Interviewer: What surface of the target does the binder cover?

Designer: A patch made mostly of strands on YqfC, a sporulation protein from Clostridia, where tyrosines and isoleucines lie alongside charged side chains. The binder is an antibody Fv. All structures and binding effects here are computed predictions, not measurements.

Interviewer: The target sequence is: MSWEPKKTAVSALGLPRDVILGDVLISFVGRSQVNVENYRSILIYTDTLIKLQARNCKVVIHGARLKIDYYTAEEMKITGQVGSLEFET

The starting binder is: VH: EVQLQQSGPELVKPGASVKISCKASGYDITESIMNWVKQSHGKSLEWIGDILPSVDLTSYNQKFKARATLTVDKSSSTAYMELRSLTSEDSAVYYCVKISFDVDRGELIAVWGTGTTVTVSS VL: DIVMTQSPASLAVSLGQRATISCRASKSVTHRGRNKLHWYQQKPGQPPKLLIYLASKLHSGVPVRFSGSGSGTDFTLNIHPVEEEDVATYYCQHRGPTQLTFGSGTKLEIK

Co-folded model of the target and the binder:
Amino acid sequence: MSWEPKKTAVSALGLPRDVILGDVLISFVGRSQVNVENYRSILIYTDTLIKLQARNCKVVIHGARLKIDYYTAEEMKITGQVGSLEFET
Amino acid sequence: EVQLQQSGPELVKPGASVKISCKASGYDITESIMNWVKQSHGKSLEWIGDILPSVDLTSYNQKFKARATLTVDKSSSTAYMELRSLTSEDSAVYYCVKISFDVDRGELIAVWGTGTTVTVSS
Amino acid sequence: DIVMTQSPASLAVSLGQRATISCRASKSVTHRGRNKLHWYQQKPGQPPKLLIYLASKLHSGVPVRFSGSGSGTDFTLNIHPVEEEDVATYYCQHRGPTQLTFGSGTKLEIK
């Protein structure tokens, strides 16, 4: 069993793992909506390509008519016709 | 250390416009969302809108959308808020506020500007 | 749109005692266990300063006598023990998809 004290403490206390660990969280509503939490910055924003910097990777979203519907310091909602999502290191 | 230095007090007439500056130091102004907030006479704070300069995105409170314009001059690291068609109800202190989230620490960061008092005289 | 209601509007507390300030949101501000509710302190003549973020986490440099709790729609800021320097107005704040909203404020005085 390989435990990192930070991850173990988070689980034991019942705290949300993504809040403590900073992992990017990505959720979809079909291919029409992508929600992203815990991003650091927006690297590229066009109607066919959105590229985000996350803690340990870049998130690359390809599609058509892509739009950042809203954003906050913590999350964003992307709408449009999502074609693919990939991770770059 | 992050600091937001705002322009000095403004005394303006009804119907005029005002443009308030907010000079950022200690970070790259393009990296974070810059918010603008109005505080009327010790009352609750009202959000005017925000700007994310790296991708030219703005959001506005609908109450202010017709009269407010948010911009950033990246070369001078200065954010601006212009408010048009002023009335006495616009007399207030206006703040710029850098709001960001440190993903590694899971920490929200809010740095407030020094404030700019606007007085609209009848 | 979310309405943030604070109570009381003002309170007076003796030095060394506990001050309790409530914030109620008209809709839940909890998403996947993350309480998107923050507390600010504004001393007279100064800009607001962040005290507590995500309902219960202390901002760097904030004394441990400040604490926050709550989830969903009901949140509490506690100050114990109250000190002279805590005379201020306290605001809760939430950022939603379309707007950023502050509570009406609670003024703390020493009696």

How are residues named?

Designer: Binder residues carry HC or LC, for heavy or light chain, and unprefixed residues are the target's. Numbering is sequential along each chain, not an antibody scheme.

Interviewer: What does HC Phe101→Tyr + LC Pro97→Arg do?

Designer: It is predicted to be tolerated, with no clear gain, so the start remains the running best. Either ring in CDR-H3 rests against Ala73 and Glu74, and the arginine in CDR-L3 meets Tyr70 as the proline does.

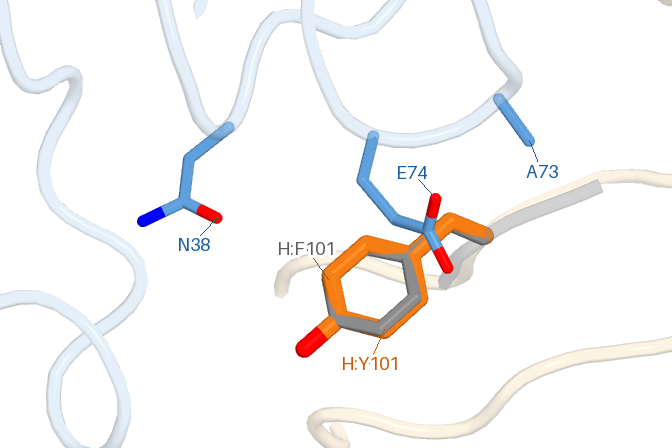
HC Phe101→Tyr, old side chain gray and new orange, with target residues Asn38, Ala73 and Glu74 in blue. Here and below, any dashes link polar atoms that lie close in one sampled model; the text counts only contacts that most of the models share.

Interviewer: And HC Phe101→Tyr + HC Val103→Ala?

Designer: Predicted affinity is lower. The tyrosine again keeps its neighbours, but the alanine, also in CDR-H3, retains Asn38 and loses Arg40. Since the tyrosine is tolerated in the previous pairing, the shortened side chain is the likelier cause.

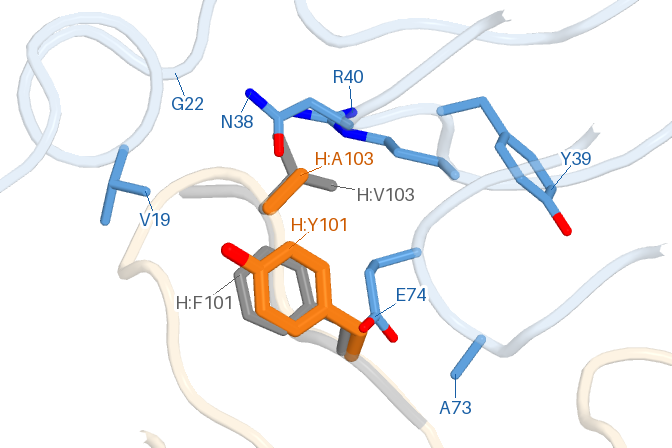
HC Phe101→Tyr + HC Val103→Ala with Asn38, Arg40, Ala73 and Glu74.

Interviewer: What about HC Ile33→Ala + HC Val103→Gly?

Designer: The modelled interface deteriorates. In CDR-H1, isoleucine lies against Tyr71 and Thr72, whereas alanine only grazes Tyr71. Glycine gives up the packing against Asn38 and Arg40, and HC Asp104 loses its salt bridge to Arg55. Both sites probably need more bulk.

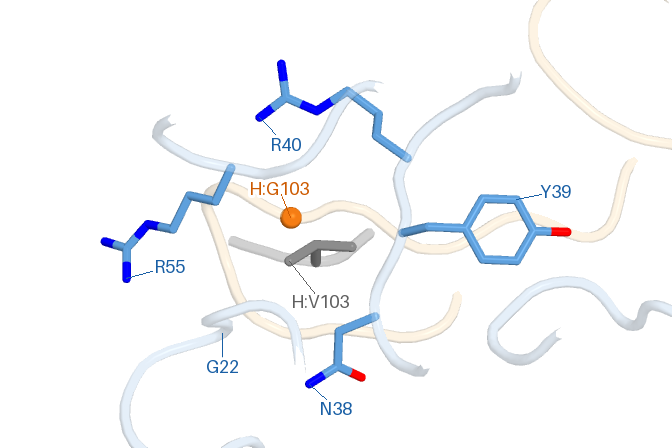
HC Val103→Gly with Asn38, Arg40 and Arg55.

Interviewer: How does HC Leu57→Lys + HC Phe101→Met fare?

Designer: It is predicted to be damaging. The leucine in CDR-H2 spans Tyr45, Ile68 and Tyr71, while lysine keeps only Tyr71, plausibly because a charged tip suits this hydrophobic patch poorly. Methionine holds Glu74 but loses Ala73.

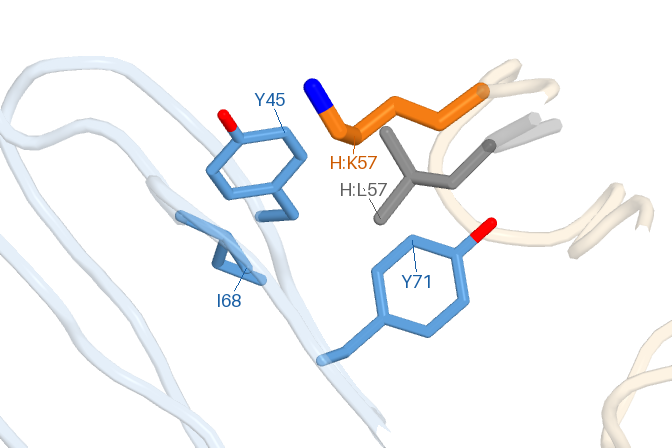
HC Leu57→Lys with Tyr45, Ile68 and Tyr71.

Interviewer: And HC Leu57→Ile + HC Asp104→Glu?

Designer: Predicted affinity is lower here too. Isoleucine loses Ile68 and the backbone hydrogen bond to Tyr71, while the glutamate in CDR-H3 preserves the salt bridges to Arg40 and Arg55. That suggests branching matters at HC 57, though neither change is isolated.

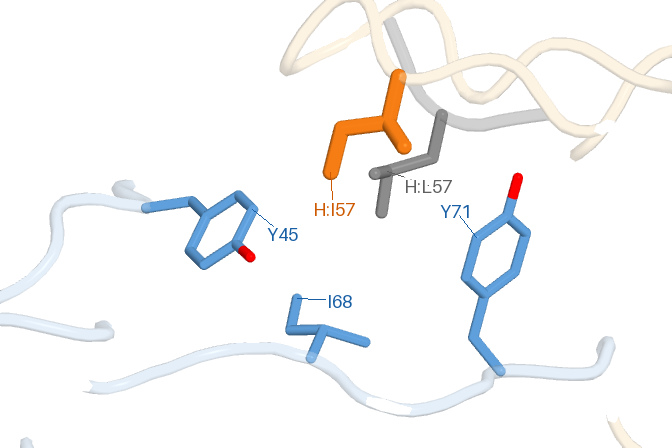
HC Leu57→Ile with Tyr45, Ile68 and Tyr71.

Interviewer: What happens with HC Ile33→Leu + HC Leu57→Val?

Designer: The modelled interface deteriorates sharply. The shorter valine misses Ile68, while the new leucine keeps Tyr71 and Thr72 and adds Ala73. These contacts alone do not explain so large a drop.

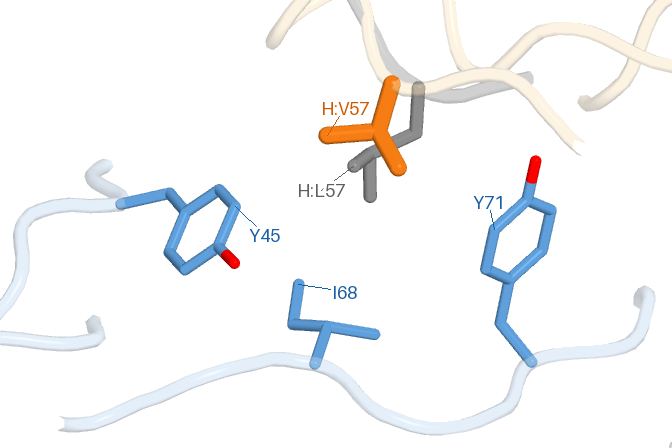
HC Leu57→Val with Tyr45, Ile68 and Tyr71.

Interviewer: What about HC Ser100→Val + LC Arg32→Pro?

Designer: Predicted affinity is much lower. The arginine in CDR-L1 forms a salt bridge with Glu37, whereas proline makes no lasting contact and may also constrain the loop. HC 100 only brushes Ala73 either way, so the lost charge pair is the more apparent explanation.

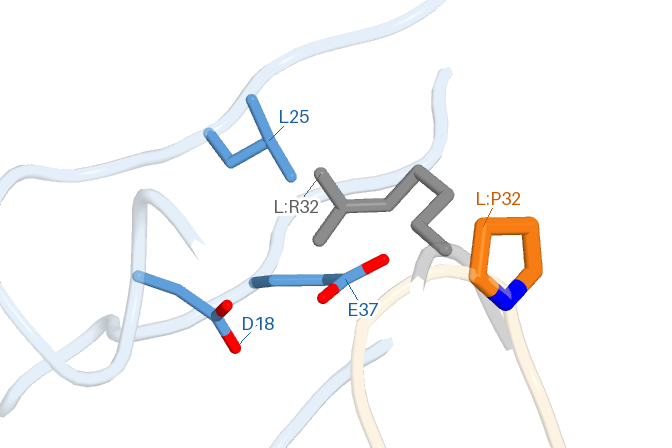
LC Arg32→Pro with Asp18, Leu25 and Glu37.

Interviewer: And LC Arg32→Ser + LC Arg95→Gly?

Designer: This variant is predicted to be severely damaging. Serine offers Glu37 a hydrogen bond in place of the salt bridge. In CDR-L3, glycine loses arginine's hydrogen bond to the Tyr71 backbone and most of its contact with Thr72. The binder also shifts position, suggesting that one or both arginines help seat it.

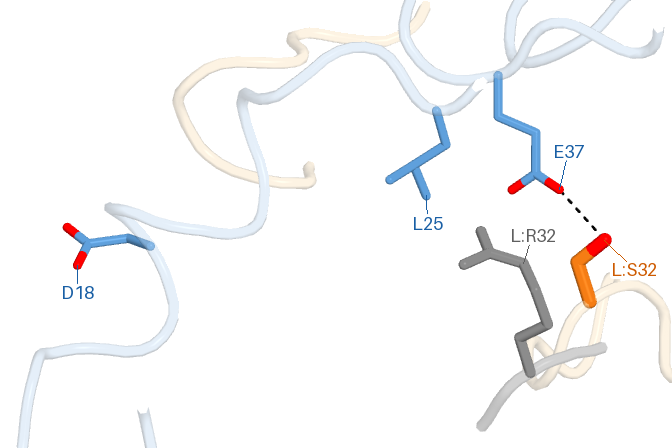
LC Arg32→Ser with Asp18, Leu25 and Glu37.

Interviewer: What does HC Ile33→Met + HC Ile99→Trp give?

Designer: Lower predicted affinity. Methionine keeps Tyr71 and Thr72, and the tryptophan in CDR-H3, for all its size, merely skims Ala73 as isoleucine does. Nearby, HC Phe101 trades Ala73 for Asn38, and HC Val103 trades Asn38 for Arg55, so the added bulk may disturb the loop.

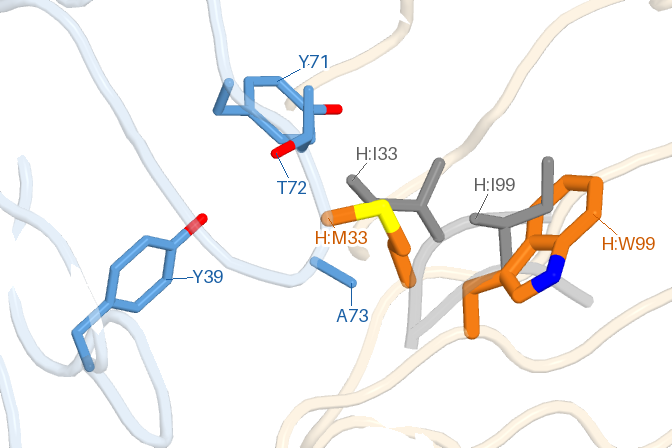
HC Ile33→Met + HC Ile99→Trp with Tyr71, Thr72 and Ala73.

Interviewer: And HC Leu57→Lys + LC Pro97→His?

Designer: The modelled interface deteriorates. Lysine again loses Tyr45 and Ile68, this time along with the backbone hydrogen bond to Tyr71, and HC Leu52 comes off Ile42. Histidine adds a hydrogen bond to Tyr70, apparently too little to compensate.

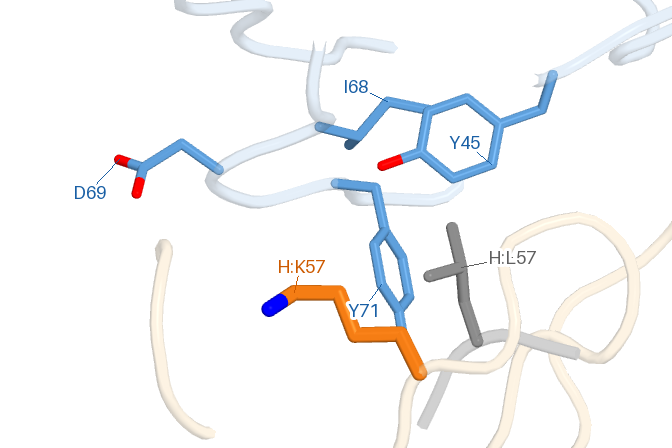
HC Leu57→Lys with Tyr45, Ile68, Asp69 and Tyr71.

Interviewer: How about HC Leu57→Phe + HC Ser59→Thr?

Designer: Predicted affinity is far lower. Phenylalanine keeps Tyr71 but loses Tyr45 and Ile68, while HC 59, also in CDR-H2, stays at the fringe of Tyr71. Every replacement for HC Leu57 so far loses Ile68, which suggests that shape matters as well as hydrophobicity.

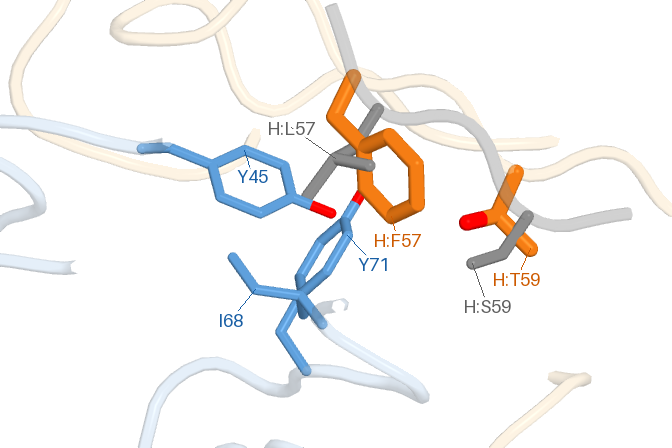
HC Leu57→Phe + HC Ser59→Thr with Tyr45, Ile68 and Tyr71.

Interviewer: And HC Ile99→Val + HC Phe101→Trp?

Designer: The modelled interface improves, and this variant becomes the running best. Tryptophan keeps Ala73 and Glu74 and adds packing and a hydrogen bond with Asn38, as its larger ring and polar NH could allow. HC Ile33 gains Ala73, and HC Val103 gains Arg55. The valine at HC 99 hardly reaches Ala73 but might make room, so credit stays with the pair.

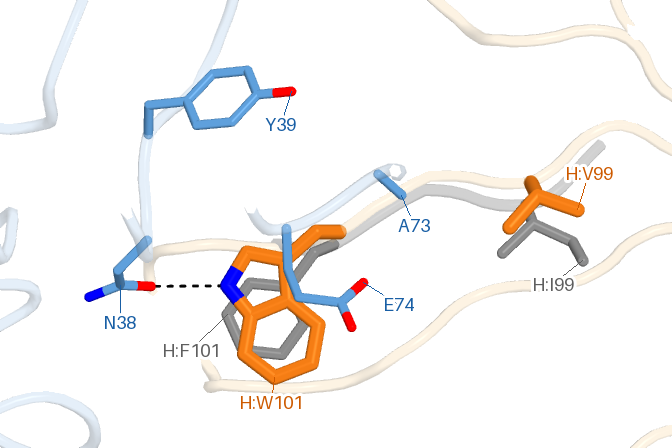
HC Ile99→Val + HC Phe101→Trp with Asn38, Ala73 and Glu74.

Interviewer: What about HC Leu52→Met + LC Thr30→Ile?

Designer: Predicted affinity is higher, and both changes join the running best. In CDR-H2, methionine sits against Ile42 and Tyr71 just as leucine does, and LC 30 has no persistent target contact in either form. Neighbouring LC His31 gains packing and a hydrogen bond with Tyr70, so the benefit may be indirect.

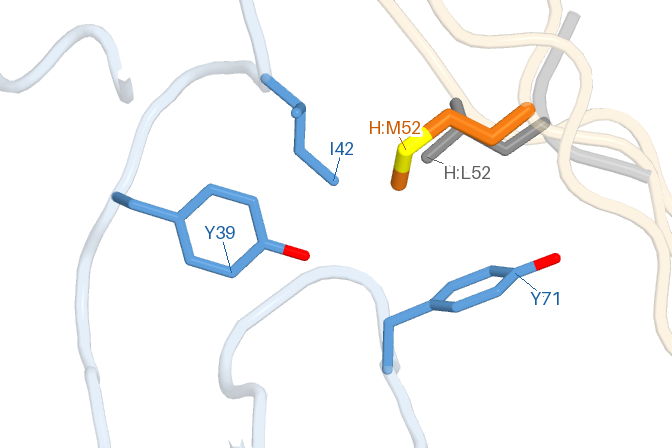
HC Leu52→Met with Tyr39, Ile42 and Tyr71.

Interviewer: How does HC Ser59→His + LC Arg32→Ala fare?

Designer: It is predicted to be damaging. Alanine gives up the Glu37 salt bridge and contacts with Ser27 and Asn35, making only a backbone hydrogen bond to Arg17. Histidine presses against Tyr71, but HC Asp50 and HC Leu57 lose their hydrogen bonds to that residue, perhaps through crowding.

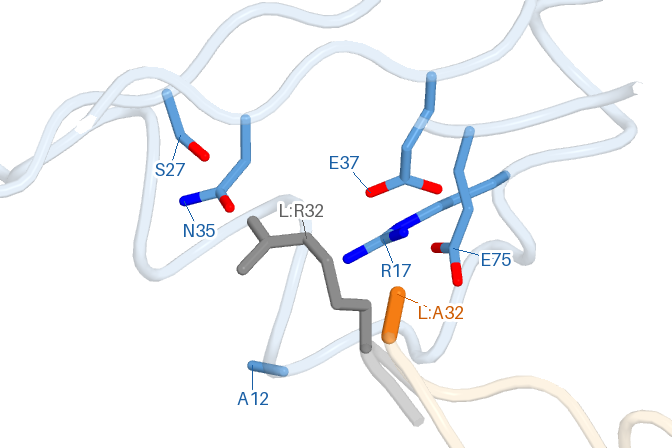
LC Arg32→Ala with Arg17, Ser27, Asn35 and Glu37.

Interviewer: And HC Ser54→Ala + HC Asp56→Gly?

Designer: This CDR-H2 pair is predicted to be advantageous and enters the running best. Alanine exchanges serine's hydrogen bond to the Ile42 backbone for packing against that hydrophobic residue. HC 56 makes no stable contact before or after, but glycine may let the loop relax, and HC Ser59 gains a backbone hydrogen bond to Tyr71.

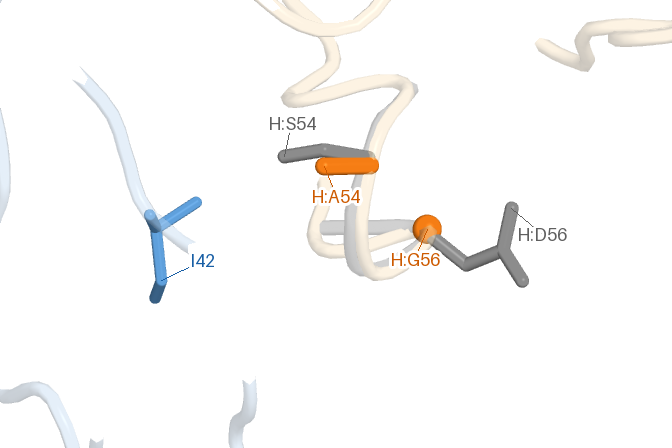
HC Ser54→Ala + HC Asp56→Gly with Ile42.

Interviewer: What does HC Asp50→Tyr + HC Trp101→His do?

Designer: The modelled interface deteriorates greatly, so the running best stands. The smaller histidine still touches Asn38 but loses that hydrogen bond, along with Ala73 and Glu74. In CDR-H2, tyrosine replaces aspartate's hydrogen bond to Tyr71 with one to its backbone. HC Leu57 loses Ile68 and HC Ser59 its hydrogen bond, possibly because the new ring displaces them.

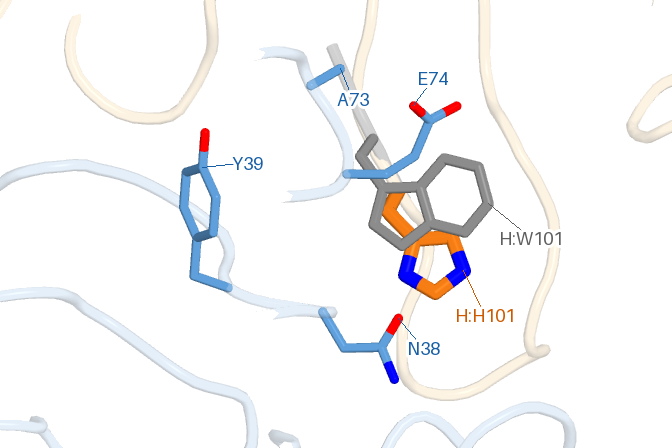
HC Trp101→His with Asn38, Ala73 and Glu74.

Interviewer: Which design is best overall?

Designer: The one carrying HC Leu52→Met + HC Ser54→Ala + HC Asp56→Gly + HC Ile99→Val + HC Phe101→Trp + LC Thr30→Ile. Its predicted affinity is far higher than the start's, and its interface is modelled with confidence.

Its sequence is: VH: EVQLQQSGPELVKPGASVKISCKASGYDITESIMNWVKQSHGKSLEWIGDIMPAVGLTSYNQKFKARATLTVDKSSSTAYMELRSLTSEDSAVYYCVKVSWDVDRGELIAVWGTGTTVTVSS VL: DIVMTQSPASLAVSLGQRATISCRASKSVIHRGRNKLHWYQQKPGQPPKLLIYLASKLHSGVPVRFSGSGSGTDFTLNIHPVEEEDVATYYCQHRGPTQLTFGSGTKLEIK

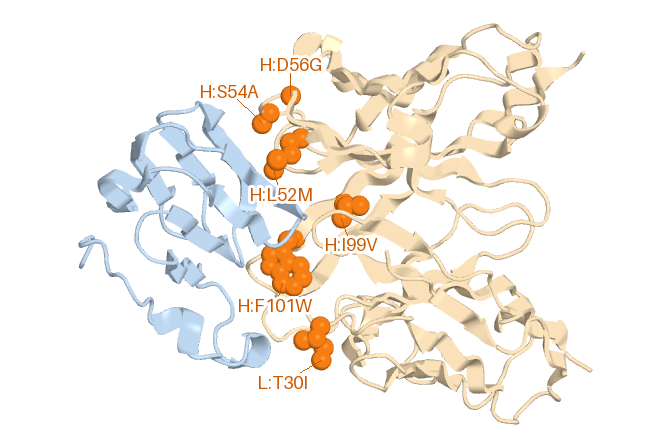
The whole final complex, target pale blue and binder pale orange, with side chains that differ from the start as orange spheres.

Interviewer: What does this target want from a binder?

Designer: The predictions favor a close fit around Tyr71, though paired changes make each single-position preference an inference. That means leucine at HC 57, reaching Tyr45 and Ile68, and isoleucine at HC 33, with hydrogen bonds from HC Asp50 and LC Arg95. Nonpolar HC Met52, HC Ala54 and HC Val55 cover Ile42, while LC His31 engages Tyr70.

In CDR-H3, they favor a large aromatic that can hydrogen-bond at HC 101, spanning Asn38, Ala73 and Glu74, and valine's bulk at HC 103. Complementary charges complete the modelled interface: HC Asp104 meets Arg40 and Arg55, LC Arg32 meets Glu37, and LC Lys36 meets Glu74 and Glu75.

They disfavor reshaping or charging HC 57, shrinking HC 33, HC 101 or HC 103, removing LC Arg32 or LC Arg95, and putting bulky rings at HC 50, HC 59 or HC 99.